Nanobody swaps against a copper amine oxidase-like domain

The target is a copper amine oxidase-like N-terminal domain-containing protein from Caldisericota.

Target sequence: MLVNDKFIDTDAAPVIINSRTLVPIRFISEALGANVQWFDKDKKVLIRLKNTEVSLFIENPKAYVDGKEVTIDPQNSKVVPIIIGGRTFVPIRFISEAFGANVQWDPFLRQVTITLEG

Starting nanobody, numbered sequentially along the chain: QVQLVESGGGLVQAGGSLRLSCAASGRSISTYNMAWFRQAPGKEREFVAAVLNTGIIRYADSVKGRFTISRDNAKNTVFLQMNSLKPEDTAVYYCAAITPGGNYYPPEYYDYWGQGTQVTVSS

A model of the two together, with the target as the first chain:
Amino acid sequence: MLVNDKFIDTDAAPVIINSRTLVPIRFISEALGANVQWFDKDKKVLIRLKNTEVSLFIENPKAYVDGKEVTIDPQNSKVVPIIIGGRTFVPIRFISEAFGANVQWDPFLRQVTITLEG
Amino acid sequence: QVQLVESGGGLVQAGGSLRLSCAASGRSISTYNMAWFRQAPGKEREFVAAVLNTGIIRYADSVKGRFTISRDNAKNTVFLQMNSLKPEDTAVYYCAAITPGGNYYPPEYYDYWGQGTQVTVSS
Repeated sequence: MLVNDKFIDTDAAPVIINSRTLVPIRFISEALGANVQWFDKDKKVLIRLKNTEVSLFIENPKAYVDGKEVTIDPQNSKVVPIIIGGRTFVPIRFISEAFGANVQWDPFLRQVTITLEG
Repeated sequence: QVQLVESGGGLVQAGGSLRLSCAASGRSISTYNMAWFRQAPGKEREFVAAVLNTGIIRYADSVKGRFTISRDNAKNTVFLQMNSLKPEDTAVYYCAAITPGGNYYPPEYYDYWGQGTQVTVSS
């Protein structure tokens, strides 16, 4: 897994589900330096980086960015945050766009590259 | 192909307001990330605001709290409400479209552009 042109070792590989790449939430906290909190009652993931706050809900196609409701993938409502093997996975494209990152996916190498830009 | 046409520019006194519109044709904007850029004389085209197809909205720091971007997919139109205008907001304003999933800040990544509408803010 590459982030900011550096290879990041993660304890879980990205997965492709419904034609979209999902990554472990721990990757987001470690790679982007984001603060990540889990709320078991709501099945909610809260991600903060700088002045941006993102709330995601397991198996829900809706999310909140800075308190405003948004759609994770308007072209495919099946793209949702999920739990696999006790780990939370989130759609990398949505997260990258919410935090202004540049996302590249190489399906042949099964490799995701993220570059933060501002 | 998507054709974009801006309107609503003009001359306004500092502190005033203008509302820009960007009418799209050819394809629905529902599948695009939409943005406004501006270019003052002698300067590079700079990012103003974006509204992504997800509903995510971003602003340049220089316009936060003063400008509001919105989209109406049913009318195939994007808007930029500009309040508390300053002379340094004087520029040609461009509407632009790009497919989702990439960086939306650099102007060179956008595939479709309007012709621009002039905004002039007098002191």

All structures and binding changes here are computed predictions, not measurements.

The first candidate, I56V/R58Y, shows far poorer predicted binding than its parent, the starting design. In the parent's CDR2, I56 rests against the target's hydrophobic V65, F94 and A98, while R58 forms a salt bridge with target D66 and a hydrogen bond to the A98 backbone. Valine is shorter and tyrosine is uncharged, so either swap could hurt, but the candidate has no reliable placement to inspect. Both are dropped.

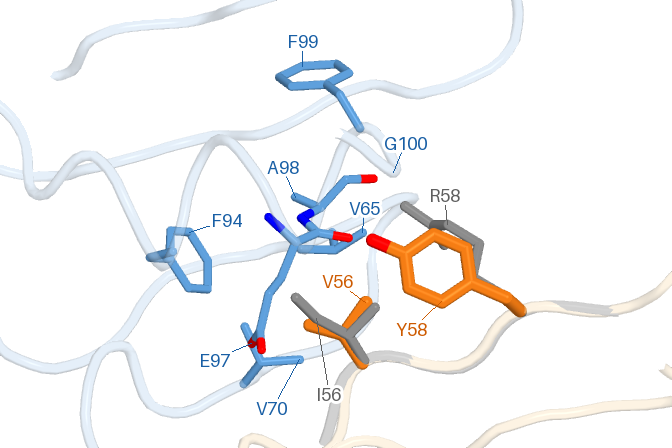
I56V/R58Y is laid onto the parent's pose near target V65, F94 and A98, with old side chains gray, new ones orange and target residues blue. The close-ups each come from a single predicted structure, whose polar contacts are dashed; the description keeps to bonds found in a majority of the models.

The predicted effect of T54S/P106K is much stronger binding, and this candidate becomes the parent. In CDR2, S54 keeps the backbone-to-backbone hydrogen bond with target T71 but gives up threonine's packing against T71 and P74. In CDR3, K106 only grazes target E117, as proline does, and binder Y105 gains contact with target G100. Lysine may benefit from the nearby negative charge, though the contacts do not clearly explain so large a gain.

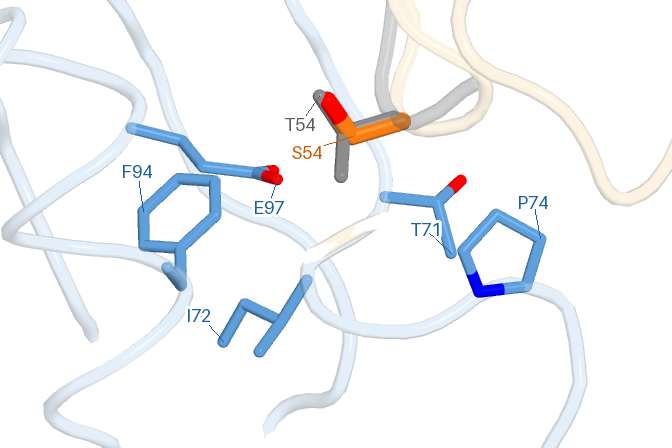
T54S is shown with target T71, P74 and F94.

The modelled affinity of S54N/G55R sinks far below the parent's, so the parent stays. Binder S54 bonds to the backbone of target T71, and G55 lightly brushes target V70. Larger side chains may crowd this close approach, or the loop may need glycine's flexibility, but the candidate's position is too uncertain to tell.

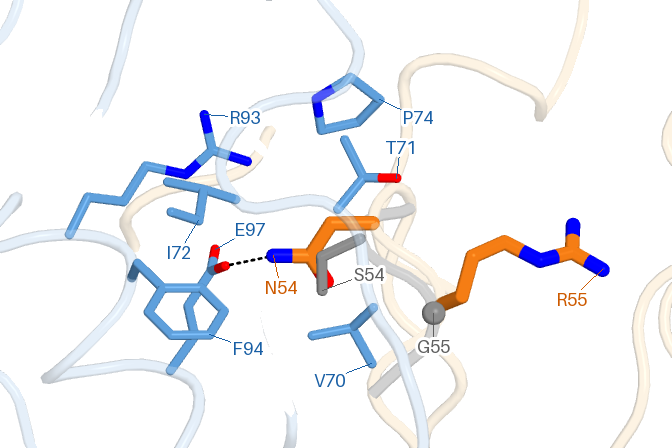
S54N/G55R is shown with target V70, T71 and P74.

With T31G/P100L present, the binder's hold is predicted to loosen, and the pair is set aside. Glycine removes the CDR1 side chain that lies against target Q75. In CDR3, L100 remains at the fringe of target R93 and E97, and binder Y104 picks up contact with target G100. The cost could come from the lost packing or from losing proline's rigidity.

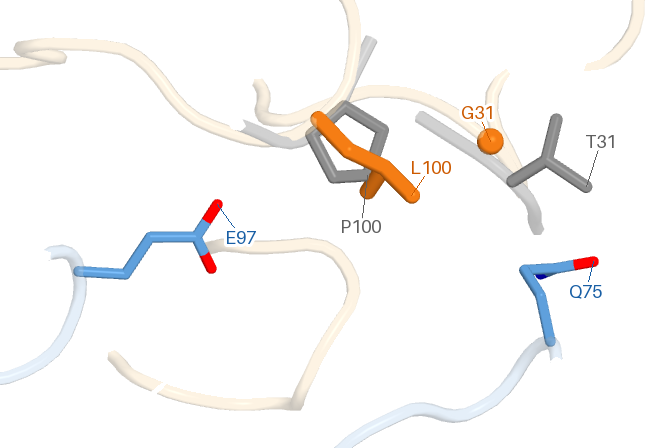
T31G/P100L is shown with target Q75 and E97.

With S54R/G55D, the binder is expected to bind far less tightly, and neither swap is kept. Two charged side chains replace the small residues beside target T71 and V70, and no dependable bound arrangement emerges. As before, crowding or a strained loop is a plausible cause.

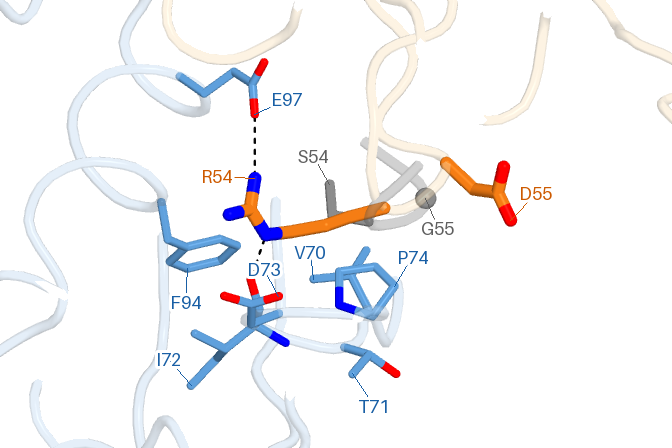
S54R/G55D is shown with target V70, T71 and D73.

Against the target, T31Y/I56H is predicted to perform far worse than the parent and is discarded. Tyrosine adds bulk where binder T31 meets target Q75. Histidine brings a polar ring to where I56 nestles among target V65, V70, F94 and A98, which probably suits that greasy patch poorly. The new contacts cannot be assigned with confidence.

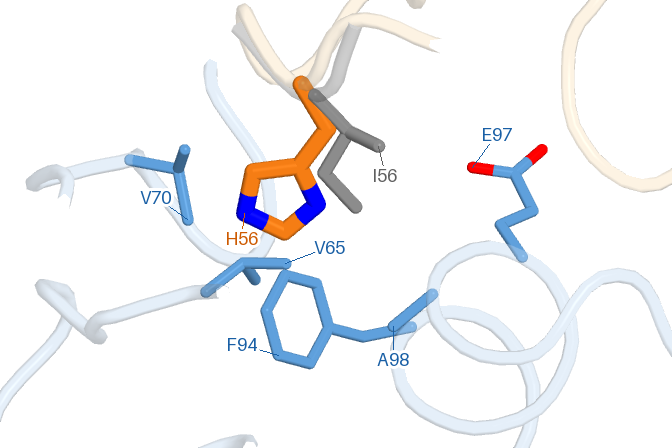
I56H is laid onto the parent's pose among target V65, V70, F94 and A98.

The G101P/K106E candidate shows much poorer modelled binding, leaving the parent in place. Binder G101 hydrogen-bonds through its backbone to target E97, whereas proline, which has no backbone NH, leans on target R93 instead. E106 puts a negative charge near target E117. Binder I56 gains contact with E97, but N33 loses its hydrogen bond to that residue and T31 parts from target Q75. Lost bonds and charge repulsion may both contribute.

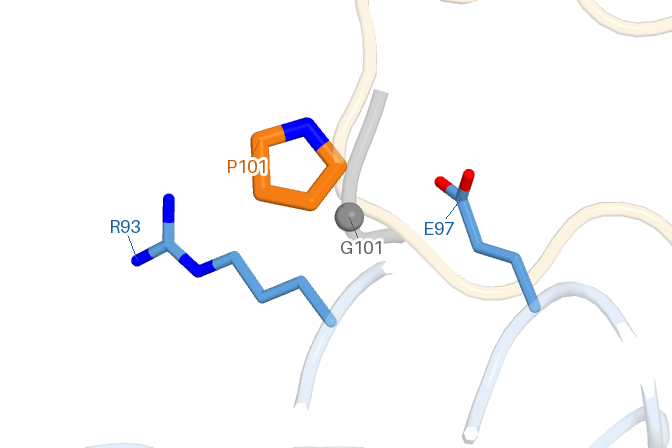
G101P is shown with target R93 and E97.

The expected effect of S54F/P100N is much weaker binding, so it is not carried forward. A large ring replaces the serine beside target T71, and asparagine replaces the proline that skims target R93 and E97. The complex is too uncertain to read, though the result fits limited room at binder position 54.

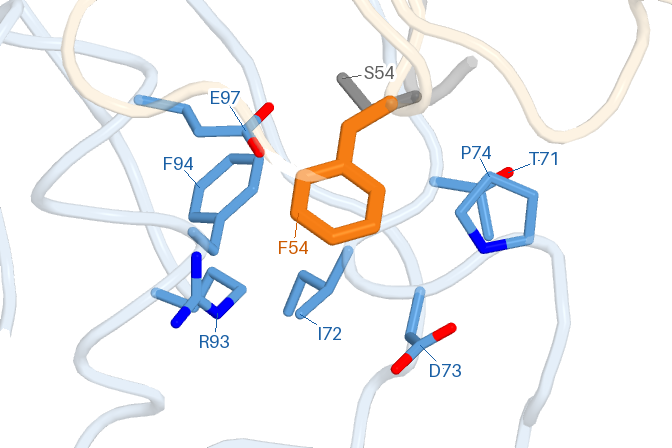
S54F is shown with target T71, P74 and F94.

The computed affinity of R58N/Y105K falls below the parent's, and both swaps are dropped. Short, neutral N58 loses arginine's salt bridge to target D66 and its bond to the A98 backbone. K105 only grazes target G100 and E117, where tyrosine sits against G100. Binder I56 trades target V65 for E97, while S54 gains contact with target P74 and Y104 with G100. These additions apparently do not repay the losses.

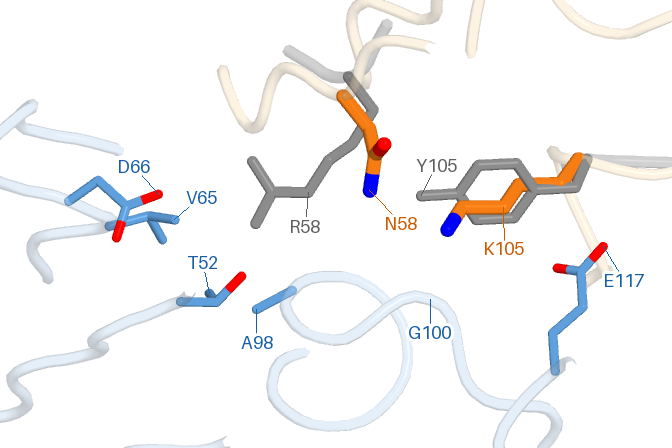
R58N/Y105K is shown with target D66, A98, G100 and E117.

With N53I/Y109M present, the binder's hold is predicted to tighten, making this the new parent. In CDR2, N53 lies against target P74, whereas I53 reaches both P74 and Q75, and binder T31 loses its packing on Q75. A nonpolar side chain plausibly suits the proline ring. Neither residue at CDR3 position 109 makes lasting contact with the target, but an indirect contribution remains possible.

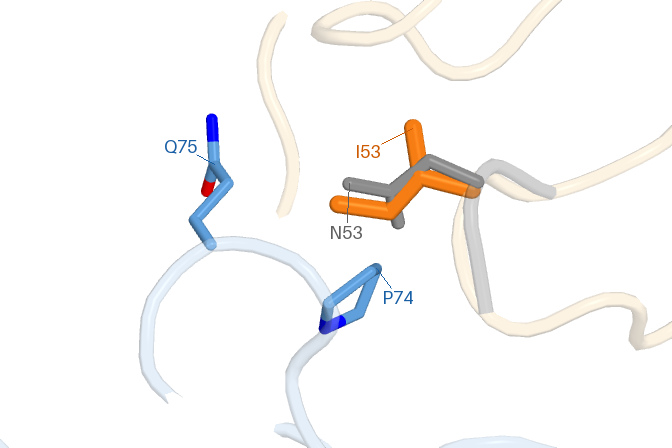
N53I is shown with target P74 and Q75.

With I57T/G101A, the binder is expected to bind much less tightly, and the parent is retained. The CDR2 swap loses only a faint contact with target K68, and A101 keeps the backbone hydrogen bond to target E97. The contacts do not explain the drop, which might arise from altered loop shape.

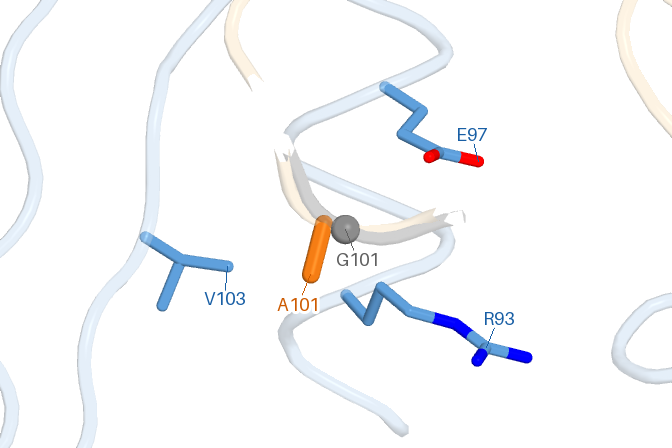
G101A is shown with target R93, E97 and V103.

Against the target, S54T/G102K is predicted to perform about on par with the parent, which stays. T54 keeps the backbone bond to target T71 and adds packing there, while CDR3 position 102 has no settled contact as glycine or lysine. Threonine thus seems tolerated. This hints that P106K matters more in the earlier T54S/P106K gain, although no candidate tests it alone.

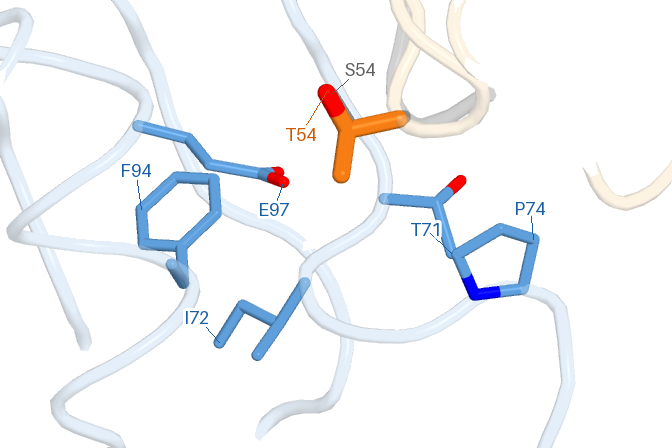
S54T is shown with target T71, I72 and P74.

The I56A/Y104L candidate shows far poorer computed binding and is discarded. Alanine removes most of the side chain that covers target V65, F94 and A98. Leucine lacks the ring and hydroxyl of binder Y104, which lies against target E97 and bonds to its backbone. Either loss could explain why the candidate finds no convincing seat on the target.

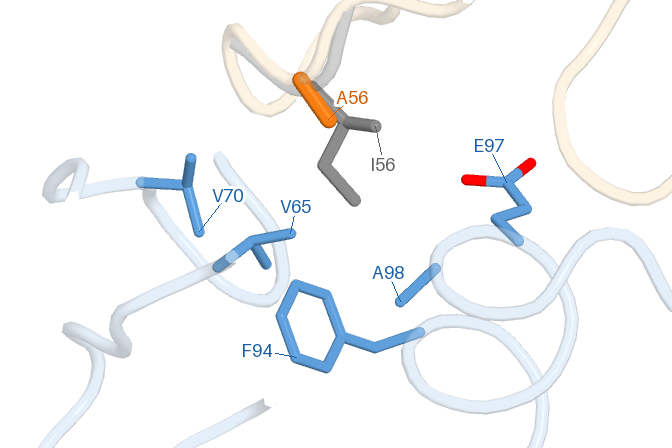
I56A is laid onto the parent's pose near target V65, F94 and A98.

The predicted effect of S54R/G55S is far weaker binding, so the parent stands. The parent's contacts here are S54's bond to target T71 and G55's light touch on target K68 and V70, and the candidate's are unresolved. Pairing arginine with a small neighbour does not rescue it, but bulk at 54 and loss of glycine at 55 remain confounded.

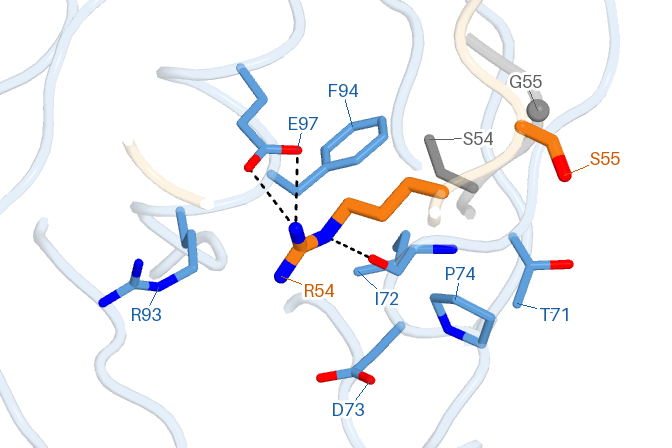
S54R/G55S is shown with target T71, D73 and P74.

The modelled affinity of T31G/I53D rises above the parent's, and both swaps are kept. D53 retains contact with target P74 and replaces isoleucine's packing on Q75 with a hydrogen bond, a natural pairing of carboxylate and amide. Binder S30 also gains a hydrogen bond to Q75. Position 31 only brushes Q75 before and after, so glycine may cost less here than in T31G/P100L, where threonine has packing to lose.

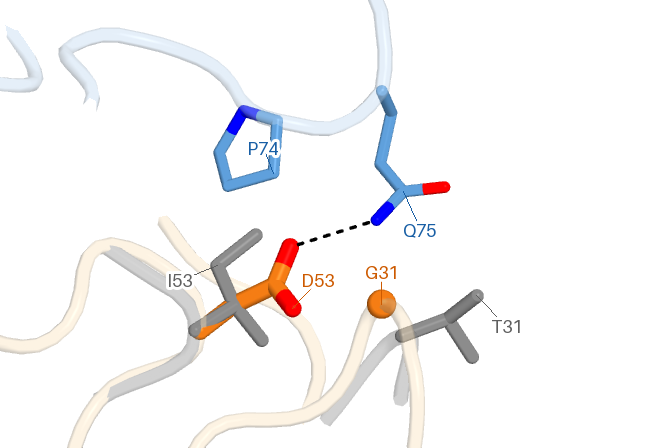
T31G/I53D is shown with target P74 and Q75.

This candidate is the best overall. It carries T31G/N53D/T54S/P106K/Y109M and is predicted to bind far better than the start.

Final sequence: QVQLVESGGGLVQAGGSLRLSCAASGRSISGYNMAWFRQAPGKEREFVAAVLDSGIIRYADSVKGRFTISRDNAKNTVFLQMNSLKPEDTAVYYCAAITPGGNYYKPEMYDYWGQGTQVTVSS

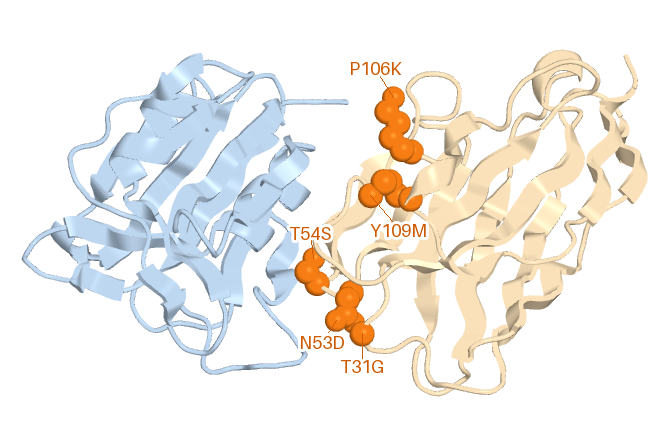
The whole final complex shows the target in pale blue, the binder in pale orange and the side chains that differ from the start as orange spheres.

The predictions favor a binder that covers target V65, F94 and A98 with a substantial hydrophobic side chain, I56, and surrounds target E97 with packing from L52 and Y104 and hydrogen bonds from N33, Y104 and the G101 backbone. They favor serine or threonine at 54, followed by glycine, where the binder's backbone meets target T71, and hydrogen-bonding partners such as S30 and D53 for target Q75. Binder R58 reaches the backbone of target A98, although its D66 salt bridge is absent from the final complex. In CDR3, N103 bonds to target E117, Y105 lies against target G118, and lysine appears to suit 106.

The predictions disfavor candidates that put bulk at binder position 54, replace G55, P100 or G101, make I56 smaller or polar, give up R58, Y104 or Y105, or bring a negative charge near target E117. Because every candidate pairs two swaps, each of these preferences remains an inference.